The starting design was an antibody Fv that had no well-defined pose on its target, a bacterial 2-iminobutanoate/2-iminopropanoate deaminase. Every structure and binding effect described here was computed, not measured. Residues are numbered sequentially along each chain, not by an antibody scheme.

Target: MKKAVSTNKAPQAIGPYSQGVSFGDLIFTSGQIPVNPASSEIPSGIKEQTKQVLSNISAVLEAAGSSMDKVLKTTVYIKDMNDFAAMNEVYSSFFKEPFPARTTVEVSRLPKDVFVEIEAVAYK

Starting design: VH: QITLKESGPTLVKPTQTLTLTCTVSGFSLTSYSVNWIRQPPGKALEWLGVIYPGGNKLYNAAFMSRLTITKDNSKNQVVLTMNNMDPVDTATYYCARDADFLGFGDFGYWGQGTLVTVSS VL: DIQMTQSPSSLSASVGDRVTITCKASQDIKILVAWYQQKPGKAPKLLIYDAKYLQTGVPDRFSGSGYGTDFTFTISSLQPEDIATYFCQQDKKLPFTFGQGTKLEIK

Modelled complex:
């Protein structure tokens, strides 16, 4: 049976999705955009947005009994690939070896016109 | 077809508690947020608060001391309760839902609104 | 709170005219502005979201632009059915706030 993951320490779901879903030992997060869960504010730059996104992912994983060191896969959706190096600098501070598998793709538009959205798959 | 409809009293005396019900159709309250927004006569709209699919709420700080939003998912009802009403709270009260794919704060679906008058 | 200031507060124009309404945010909201039409006694209708994108079913004579603090809403050729009050709204941060509106009349 899949189970919903919910926390006030990440942005609330506003539509027909869960912040995360667990099935057995696996946890899937929704795509996280860089919304501060307390203020609803979106930071202005790619580095600050990446930090907020990964903090939101961490909060969803902690609520499910997991952590960032248990992430298996990330998918990074970036508005402008020219921001990759800046995004990657912040990203690297959230993970240790062995690093998660990663996909990075440039997209034409993200919700709220943010610069980055990341989803993660982790284990318990 | 997605609809929202506000119901409740249209006249309230100062200091009384207002209770309004938003009845929704065409979508599930377990899947979509519902917002309460009011419009004083001749003035700008004011966002009051939101209740999320999971039951958590956020309120406009200006109203949060006297505002409660609750829901009953099985009855398709969202309830606004506002204590200690004052004549300045006279307004048309709306419930609204976000547009399907636009995200938070783009209100694509509105109820018809109900005018609530607060007077002696 | 982010204040949204519209101008003008009222506007009179002829059928076929180009109409422009502006909205200024008190702080940087990027593109996070929506535009609504409200006819007397009716609920608002969403026309434009994220500064420039048309909501489904909205005629293409309506358009929007802007970034940061200064936003523009345009009706390229005014039609009789466009008599309404128009207002902007920011969704950058809570509480969501609305402009005071621009009442549009036909000469």
């Amino acid at each position: 049976m899949k189970k919903a993951v919910s926390t006030n320490k990440a942005p609330q779901a506003i539509g027909p999705y869960s912040q995360g879903v667990s099935f057995g030992d696996l946890i899937f997060t929704s795509g996280q955009i860089p919304v501060n869960p307390a203020s609803s504010e979106i930071p202005s730059g790619i580095k600050e947005q990446t930090k907020q996104v990964l903090s939101n992912i961490s909060a969803v994983l902690e609520a499910a009994g997991s952590s960032m060191d248990k992430v298996l896969k990330t998918t990074v959706y970036i508005k402008d690939m020219n921001d990759f190096a800046a995004m990657n600098e912040v990203y690297s501070s959230f993970f240790k070896e062995p690093f998660p598998a990663r996909t990075t793709v440039e997209v034409s538009r993200l919700p709220k016109d943010v610069f980055v959205e990341i989803e993660a798959v982790a284990y318990k | 077809q997605i609809t929202l409809k506000e119901s409740g009293p249209t006249l309230v005396k100062p200091t009384q508690t207002l209770t309004l019900t938003c009845t929704v159709s065409g979508f599930s309250l377990t899947s979509y947020s519902v917002n309460w927004i009011r419009q004083p006569p001749g003035k700008a709209l004011e966002w009051l608060g939101v209740i999320y699919p999971g039951g958590n709420k956020l309120y406009n700080a200006a109203f949060m001391s006297r505002l409660t939003i609750t829901k009953d998912n099985s009855k398709n009802q969202v309830v606004l309760t506002m204590n200690n009403m004052d004549p300045v709270d006279t307004a048309t009260y709306y419930c609204a839902r976000d547009a399907d794919f636009l995200g938070f704060g783009d209100f694509g679906y509105w109820g018809q609104g109900t005018l609530v008058t607060v007077s002696s | 709170d982010i204040q949204m200031t519209q101008s003008p507060s009222s506007l009179s124009a002829s059928v076929g005219d180009r109409v422009t309404i502006t909205c200024k945010a008190s702080q940087d909201i990027k593109i996070l502005v929506a535009w609504y039409q409200q006819k007397p006694g009716k609920a608002p209708k969403l026309l434009i979201y994220d500064a420039k994108y048309l909501q489904t079913g909205v005629p293409d004579r309506f358009s929007g632009s802007g970034y940061g603090t200064d936003f523009t809403f345009t009706i390229s050729s005014l039609q009789p059915e466009d008599i309404a009050t128009y207002f902007c709204q920011q969704d950058k941060k809570l509480p969501f706030t609305f402009g005071q509106g621009t009442k549009l009349e036909i000469k």

The first variant carried heavy-chain Y32I in CDR-H1, where the unsettled pose left the tyrosine's partners unknown. With this swap, the Fv was predicted to bind more loosely. It still found no definite pose, so contacts could not explain the cost of trading a ring for a branched aliphatic side chain.

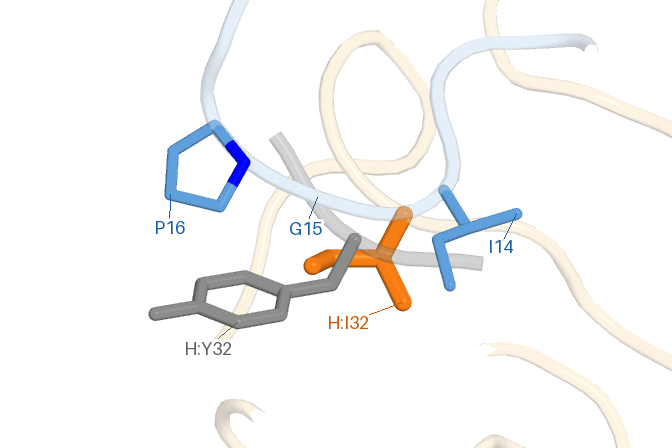
Heavy-chain Y32I, with the old side chain in gray, the new one in orange, and target Ile14, Gly15 and Pro16 in blue. These views use one predicted model apiece and draw its polar contacts as dashes; the discussion ignores those that don't recur across predictions.

Heavy-chain D106Y replaced a CDR-H3 aspartate, also without assignable contacts, with a large neutral aromatic. Once it was introduced, the design became a weaker binder in the prediction. The pose remained uncertain, leaving open whether lost charge or added bulk was responsible.

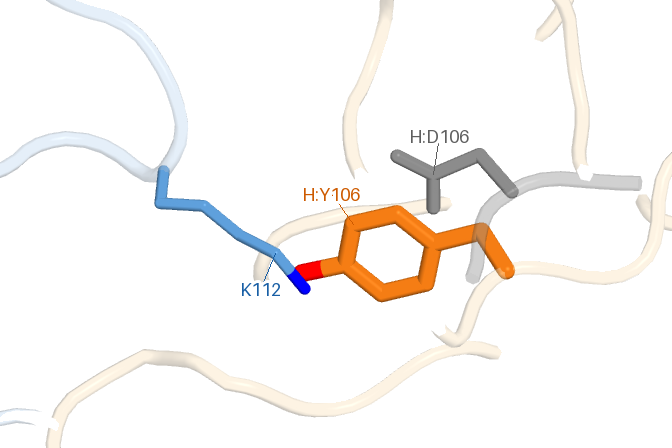
Heavy-chain D106Y with target Lys112.

Heavy-chain Y52F removed the hydroxyl from a CDR-H2 tyrosine whose partners were likewise unknown. The predicted effect was stronger binding, and this variant became the baseline. The Fv now took a defined pose, with Phe52 against target Gln12 and Ile14. A plain ring may have suited that partly nonpolar surface because burying a hydroxyl is costly unless it finds a hydrogen-bond partner.

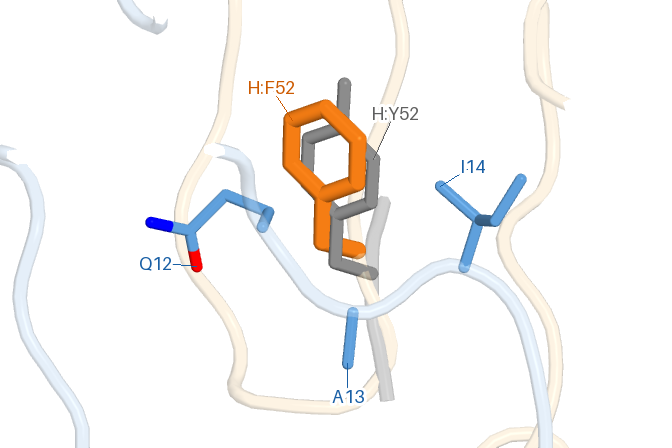
Heavy-chain Y52F with target Gln12, Ala13 and Ile14.

In CDR-H3, heavy-chain F104N put a small amide in place of a phenylalanine that lay against target Ile14 and Ser40 and hydrogen-bonded through its backbone to target Lys112. This variant was predicted to bind far more loosely. The defined pose disappeared, suggesting that the ring had served as a hydrophobic anchor.

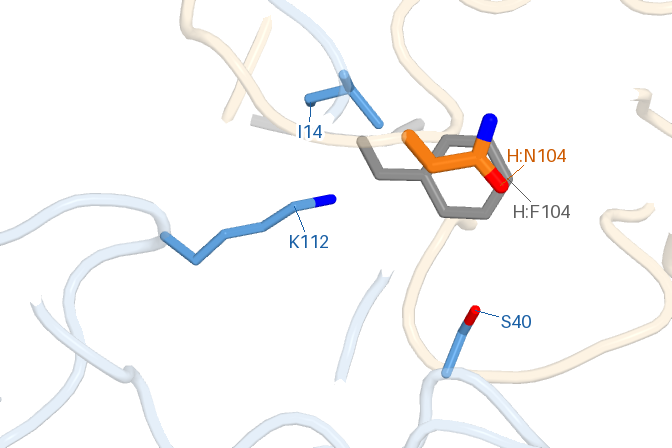
Heavy-chain F104N with target Ile14, Ser40 and Lys112.

Heavy-chain G103E added an acidic side chain at the neighbouring position, where glycine had only grazed target Ile14. With glutamate in place, the design became a tighter predicted binder, and the swap joined Y52F in the baseline. Glu103 rested against target Lys112 and hydrogen-bonded to its backbone. These gains apparently outweighed the loss of a backbone hydrogen bond between light-chain Lys92 and target Ile42.

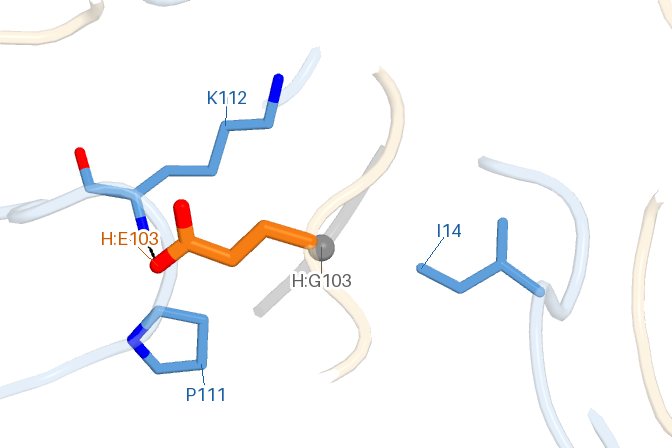
Heavy-chain G103E with target Ile14, Pro111 and Lys112.

Heavy-chain Y32F took the hydroxyl from the CDR-H1 tyrosine, which by now lay against target Pro16. Computed binding was neither appreciably stronger nor weaker, and tyrosine stayed. Phe32 only brushed target Ile14 and Pro16, while light-chain Lys30 gained a hydrogen bond to the backbone of target Ser44. Taken with the isoleucine variant, this suggested that the ring mattered more than its hydroxyl.

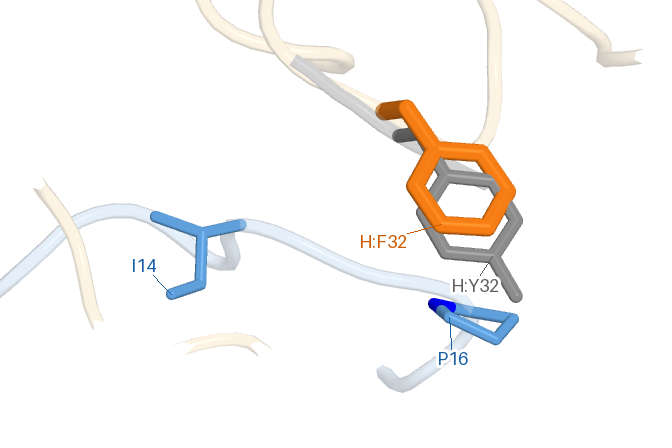
Heavy-chain Y32F with target Ile14 and Pro16.

Light-chain F96K placed a charge in CDR-L3, where phenylalanine had made only glancing contact with target Ser40. The Fv was predicted to hold the target far more loosely, and no reliable pose remained. So slight a contact could hardly explain this. The position commonly lies between the two variable domains, so the ring may have supported the binding loops from beneath.

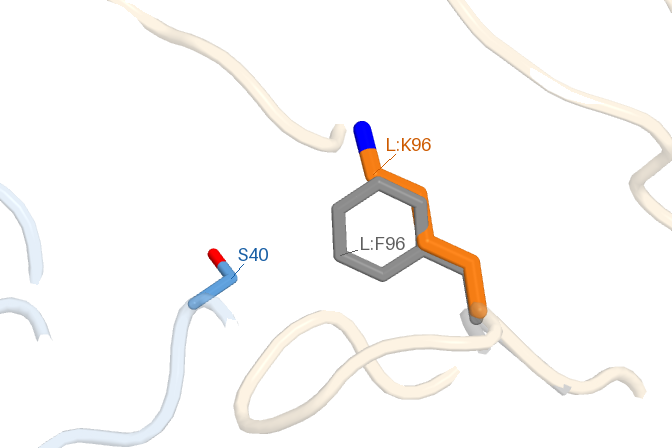
Light-chain F96K, laid onto the earlier design's pose, with target Ser40.

Heavy-chain S33K lengthened a CDR-H1 residue that had lightly touched target Ala13 and Ile14. Once lysine was introduced, the design became a much weaker binder in the model. It too lacked a settled pose. A long, charged side chain probably could not be accommodated where serine had fitted beside nonpolar target residues.

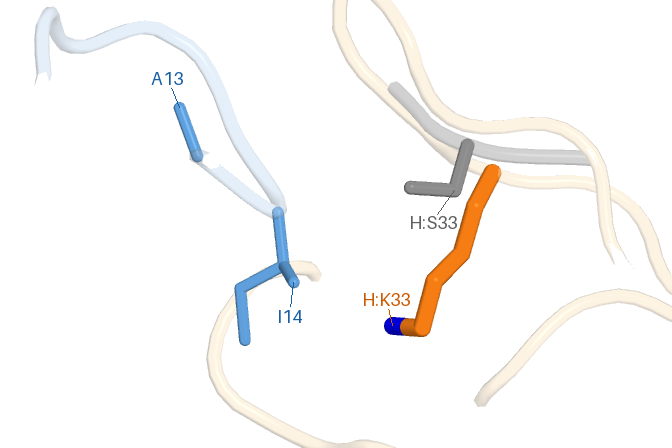
Heavy-chain S33K with target Ala13 and Ile14.

Light-chain Y53A removed the CDR-L2 ring that rested against target Arg109. The expected effect was much weaker binding. Ala53 made no consistent contact, although light-chain Asp50 now met the arginine and formed a salt bridge with it. Aromatic rings offer arginine a broad surface and can attract its positive charge, and the new ion pair was apparently a poor substitute.

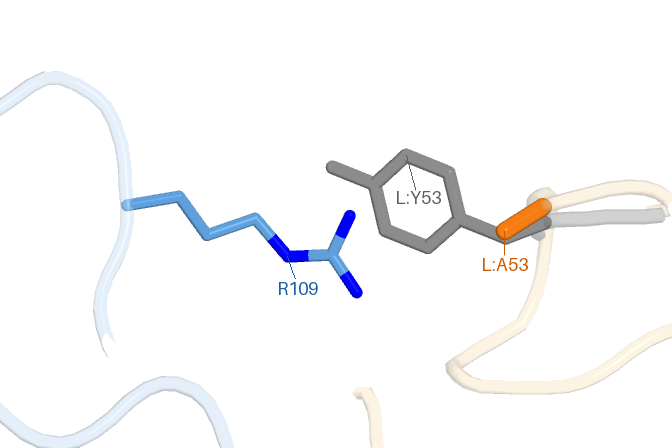
Light-chain Y53A with target Arg109.

Heavy-chain E103Q neutralized the glutamate that lay along target Lys112 and bonded to its backbone. This variant was predicted to bind more loosely. Gln103 merely skimmed the lysine, which also lost its hydrogen bond with the backbone of light-chain Asp91. Heavy-chain Phe101 gained packing against target Ile14, and heavy-chain Asp106 a salt bridge to the lysine, but these seemingly did not replace the carboxylate, a stronger hydrogen-bond acceptor than an amide.

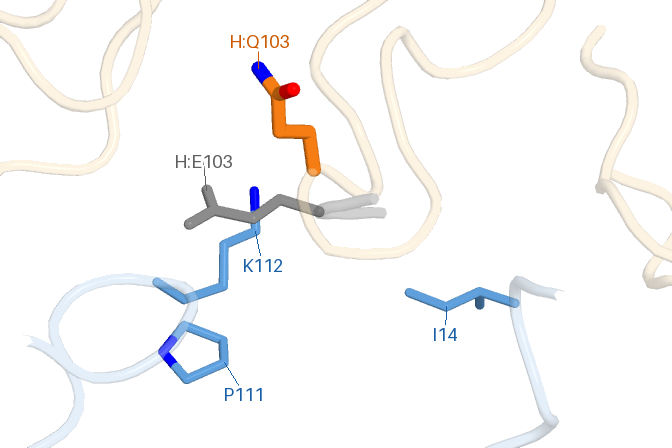
Heavy-chain E103Q with target Ile14, Pro111 and Lys112.

Heavy-chain L102N put a polar residue in CDR-H3 where leucine had grazed target Ile14, Gly15 and Pro16. After the swap, the modelled design was neither a noticeably tighter nor a weaker binder, and leucine was retained. Asn102 made similarly faint contacts with target Ile14, Tyr17 and Pro111, so neither side chain appeared to contribute much.

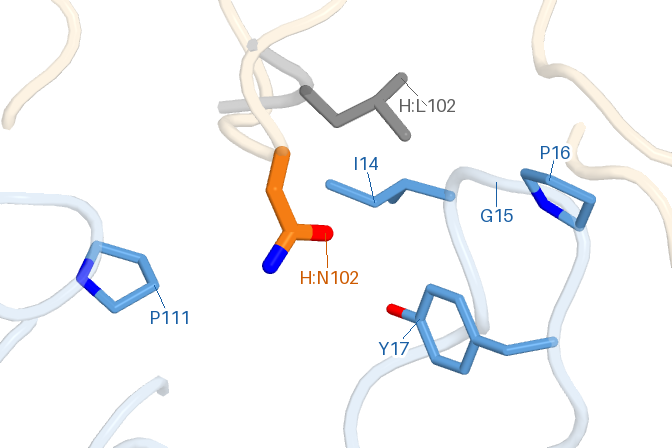
Heavy-chain L102N with target Ile14, Gly15, Pro16, Tyr17 and Pro111.

Heavy-chain F104I kept a hydrophobic side chain but removed the ring spanning target Ile14 and Ser40. The computed effect was much weaker binding. Ile104 still met target Ile14 and kept its backbone bond to target Lys112, but neither it nor light-chain Leu94 packed against target Ser40. Hydrophobicity alone seemed insufficient without the ring's reach and flat shape.

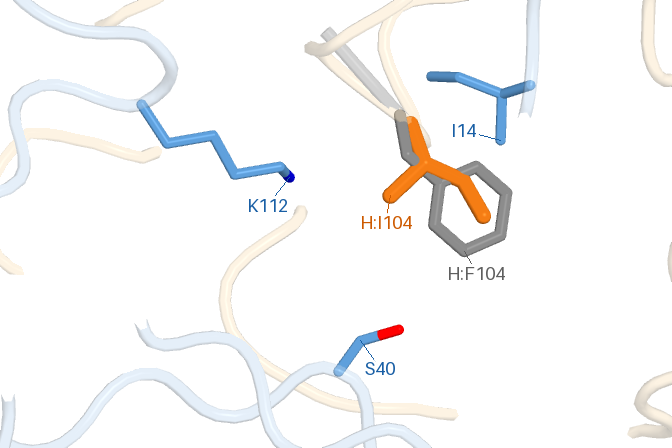
Heavy-chain F104I with target Ile14, Ser40 and Lys112.

Light-chain K30L exchanged a CDR-L1 lysine, which lay against target Phe115, for a shorter, uncharged residue. The Fv was predicted to bind far more tightly, and the swap entered the baseline. Leu30 settled against target Ser44, to which light-chain Asp28 now hydrogen-bonded. Light-chain Leu32 gained packing against target Ile42, and light-chain Lys92 recovered its backbone bond to that residue. Leucine probably let the light chain sit more snugly along this target loop.

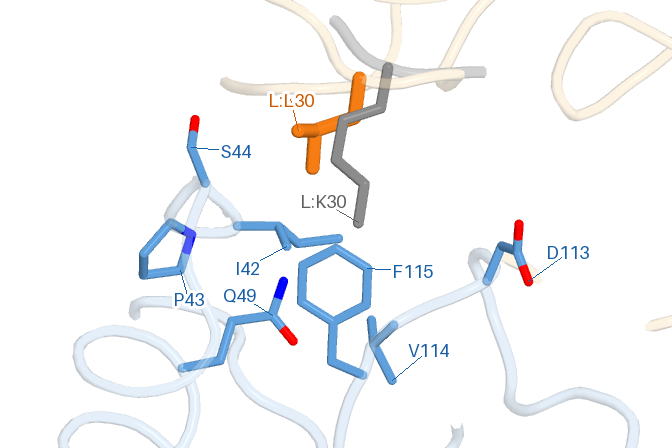
Light-chain K30L with target Ile42, Pro43, Ser44, Gln49, Asp113, Val114 and Phe115.

Light-chain L94Q altered a CDR-L3 leucine that covered target Ser39 and Ser40 and shared a backbone hydrogen bond with the former. Once glutamine was introduced, the design became a weaker predicted binder. Gln94 kept those contacts and added a bond to the backbone of target Ala38, while heavy-chain Tyr32 lost its packing against target Pro16. The extra bond may not have repaid that loss and the cost of stripping water from an amide.

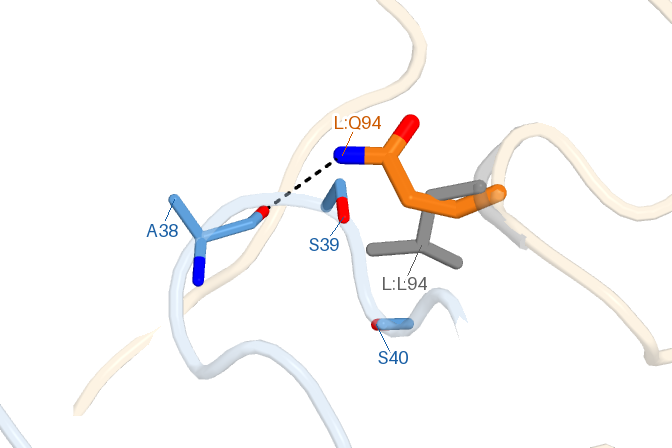
Light-chain L94Q with target Ala38, Ser39 and Ser40.

Heavy-chain F104D substituted a short acid for the ring lying against target Ile14 and Ser40. The predicted effect was weaker binding. Asp104 kept the Ile14 contact and its backbone bond to target Lys112, adding a salt bridge to that lysine, while heavy-chain Glu103 gained contact with target Pro111. However, Asp104 did not pack against Ser40, and light-chain Asp28 lost its bond to target Ser44. Charge pairing seemed to compensate only partly for the missing ring.

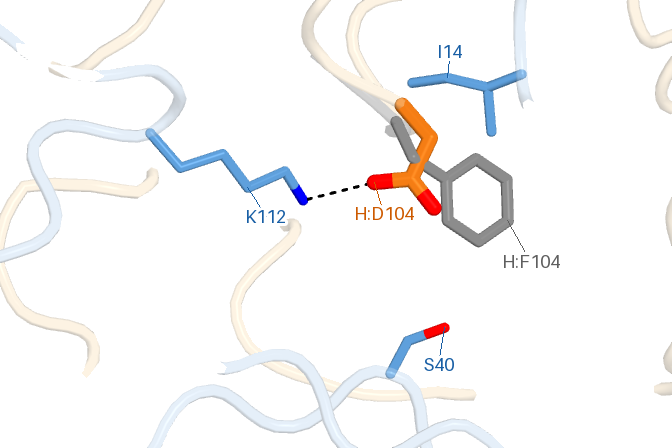
Heavy-chain F104D with target Ile14, Ser40 and Lys112.

Light-chain L32W enlarged the CDR-L1 residue that touched both target Ile42 and Lys112. This variant was computed to bind far more loosely. Trp32 still met Ile42 and bonded to the lysine's backbone, and light-chain Tyr53 gained a hydrogen bond to target Asp113. Yet light-chain Asp28, Asp91 and Lys92 lost hydrogen bonds to target Ser44, Lys112 and Ile42, respectively. The bulky indole probably pushed its neighbours out of register.

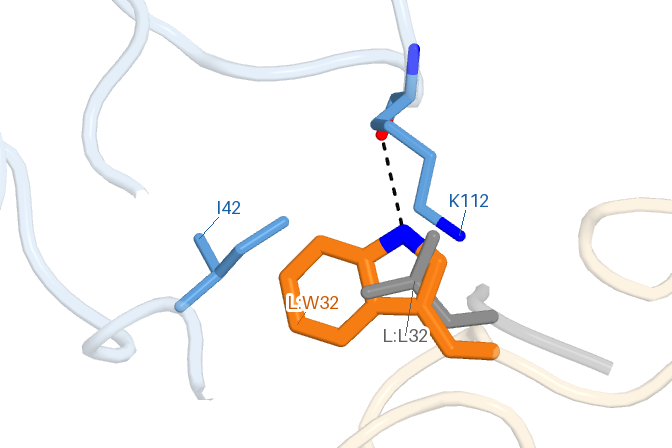
Light-chain L32W with target Ile42 and Lys112.

Heavy-chain E103D kept the charge but shortened the side chain that lay along target Lys112 and bonded to its backbone. With aspartate in place, the design became a weaker binder in the prediction. Asp103 scarcely reached the lysine, and heavy-chain Tyr32 lost its packing against target Pro16. Together with the glutamine variant, this implied that both length and carboxylate mattered.

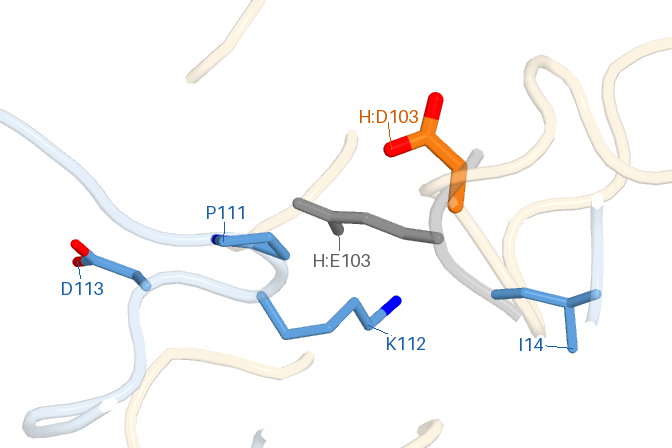
Heavy-chain E103D with target Ile14, Pro111, Lys112 and Asp113.

The best design overall combined heavy-chain Y52F+G103E with light-chain K30L. It had a well-defined modelled interface and was predicted to bind far more tightly than the start.

Final design: VH: QITLKESGPTLVKPTQTLTLTCTVSGFSLTSYSVNWIRQPPGKALEWLGVIFPGGNKLYNAAFMSRLTITKDNSKNQVVLTMNNMDPVDTATYYCARDADFLEFGDFGYWGQGTLVTVSS VL: DIQMTQSPSSLSASVGDRVTITCKASQDILILVAWYQQKPGKAPKLLIYDAKYLQTGVPDRFSGSGYGTDFTFTISSLQPEDIATYFCQQDKKLPFTFGQGTKLEIK

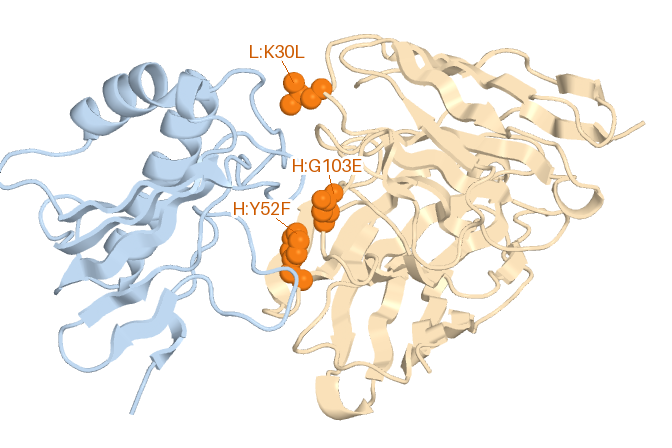
The final complex, with the target in pale blue, the binder in pale orange, and the side chains changed by heavy-chain Y52F+G103E and light-chain K30L as orange spheres.

The predictions favored a binder that engaged three loop segments of the target together. Along target Gln12 to Pro16, they preferred heavy-chain aromatics: phenylalanine at 52, tyrosine or phenylalanine at 32, and phenylalanine at 104, which also reached across to target Ser40. Heavy-chain Ser31, Pro53 and Asn56 completed this patch but were not varied.

Target Lys112 was best held by a full-length glutamate at heavy-chain 103, together with a salt bridge from light-chain Asp91 and a moderately sized leucine at light-chain 32. Nearby, target Arg109 called for the ring of light-chain Tyr53. Along target Ser39 to Ser44, the predictions favored leucines at light-chain 30 and 94, supported by hydrogen bonds from light-chain Asp28 and Lys92 and the latter's salt bridge to target Glu41.

They disfavored lysine at heavy-chain 33 or light-chain 96, tryptophan at light-chain 32, tyrosine at heavy-chain 106, and every replacement tried for heavy-chain Phe104, whereas heavy-chain 102 tolerated a polar swap. An added hydrogen bond or salt bridge generally did not improve predicted binding when it came at the expense of well-fitted packing.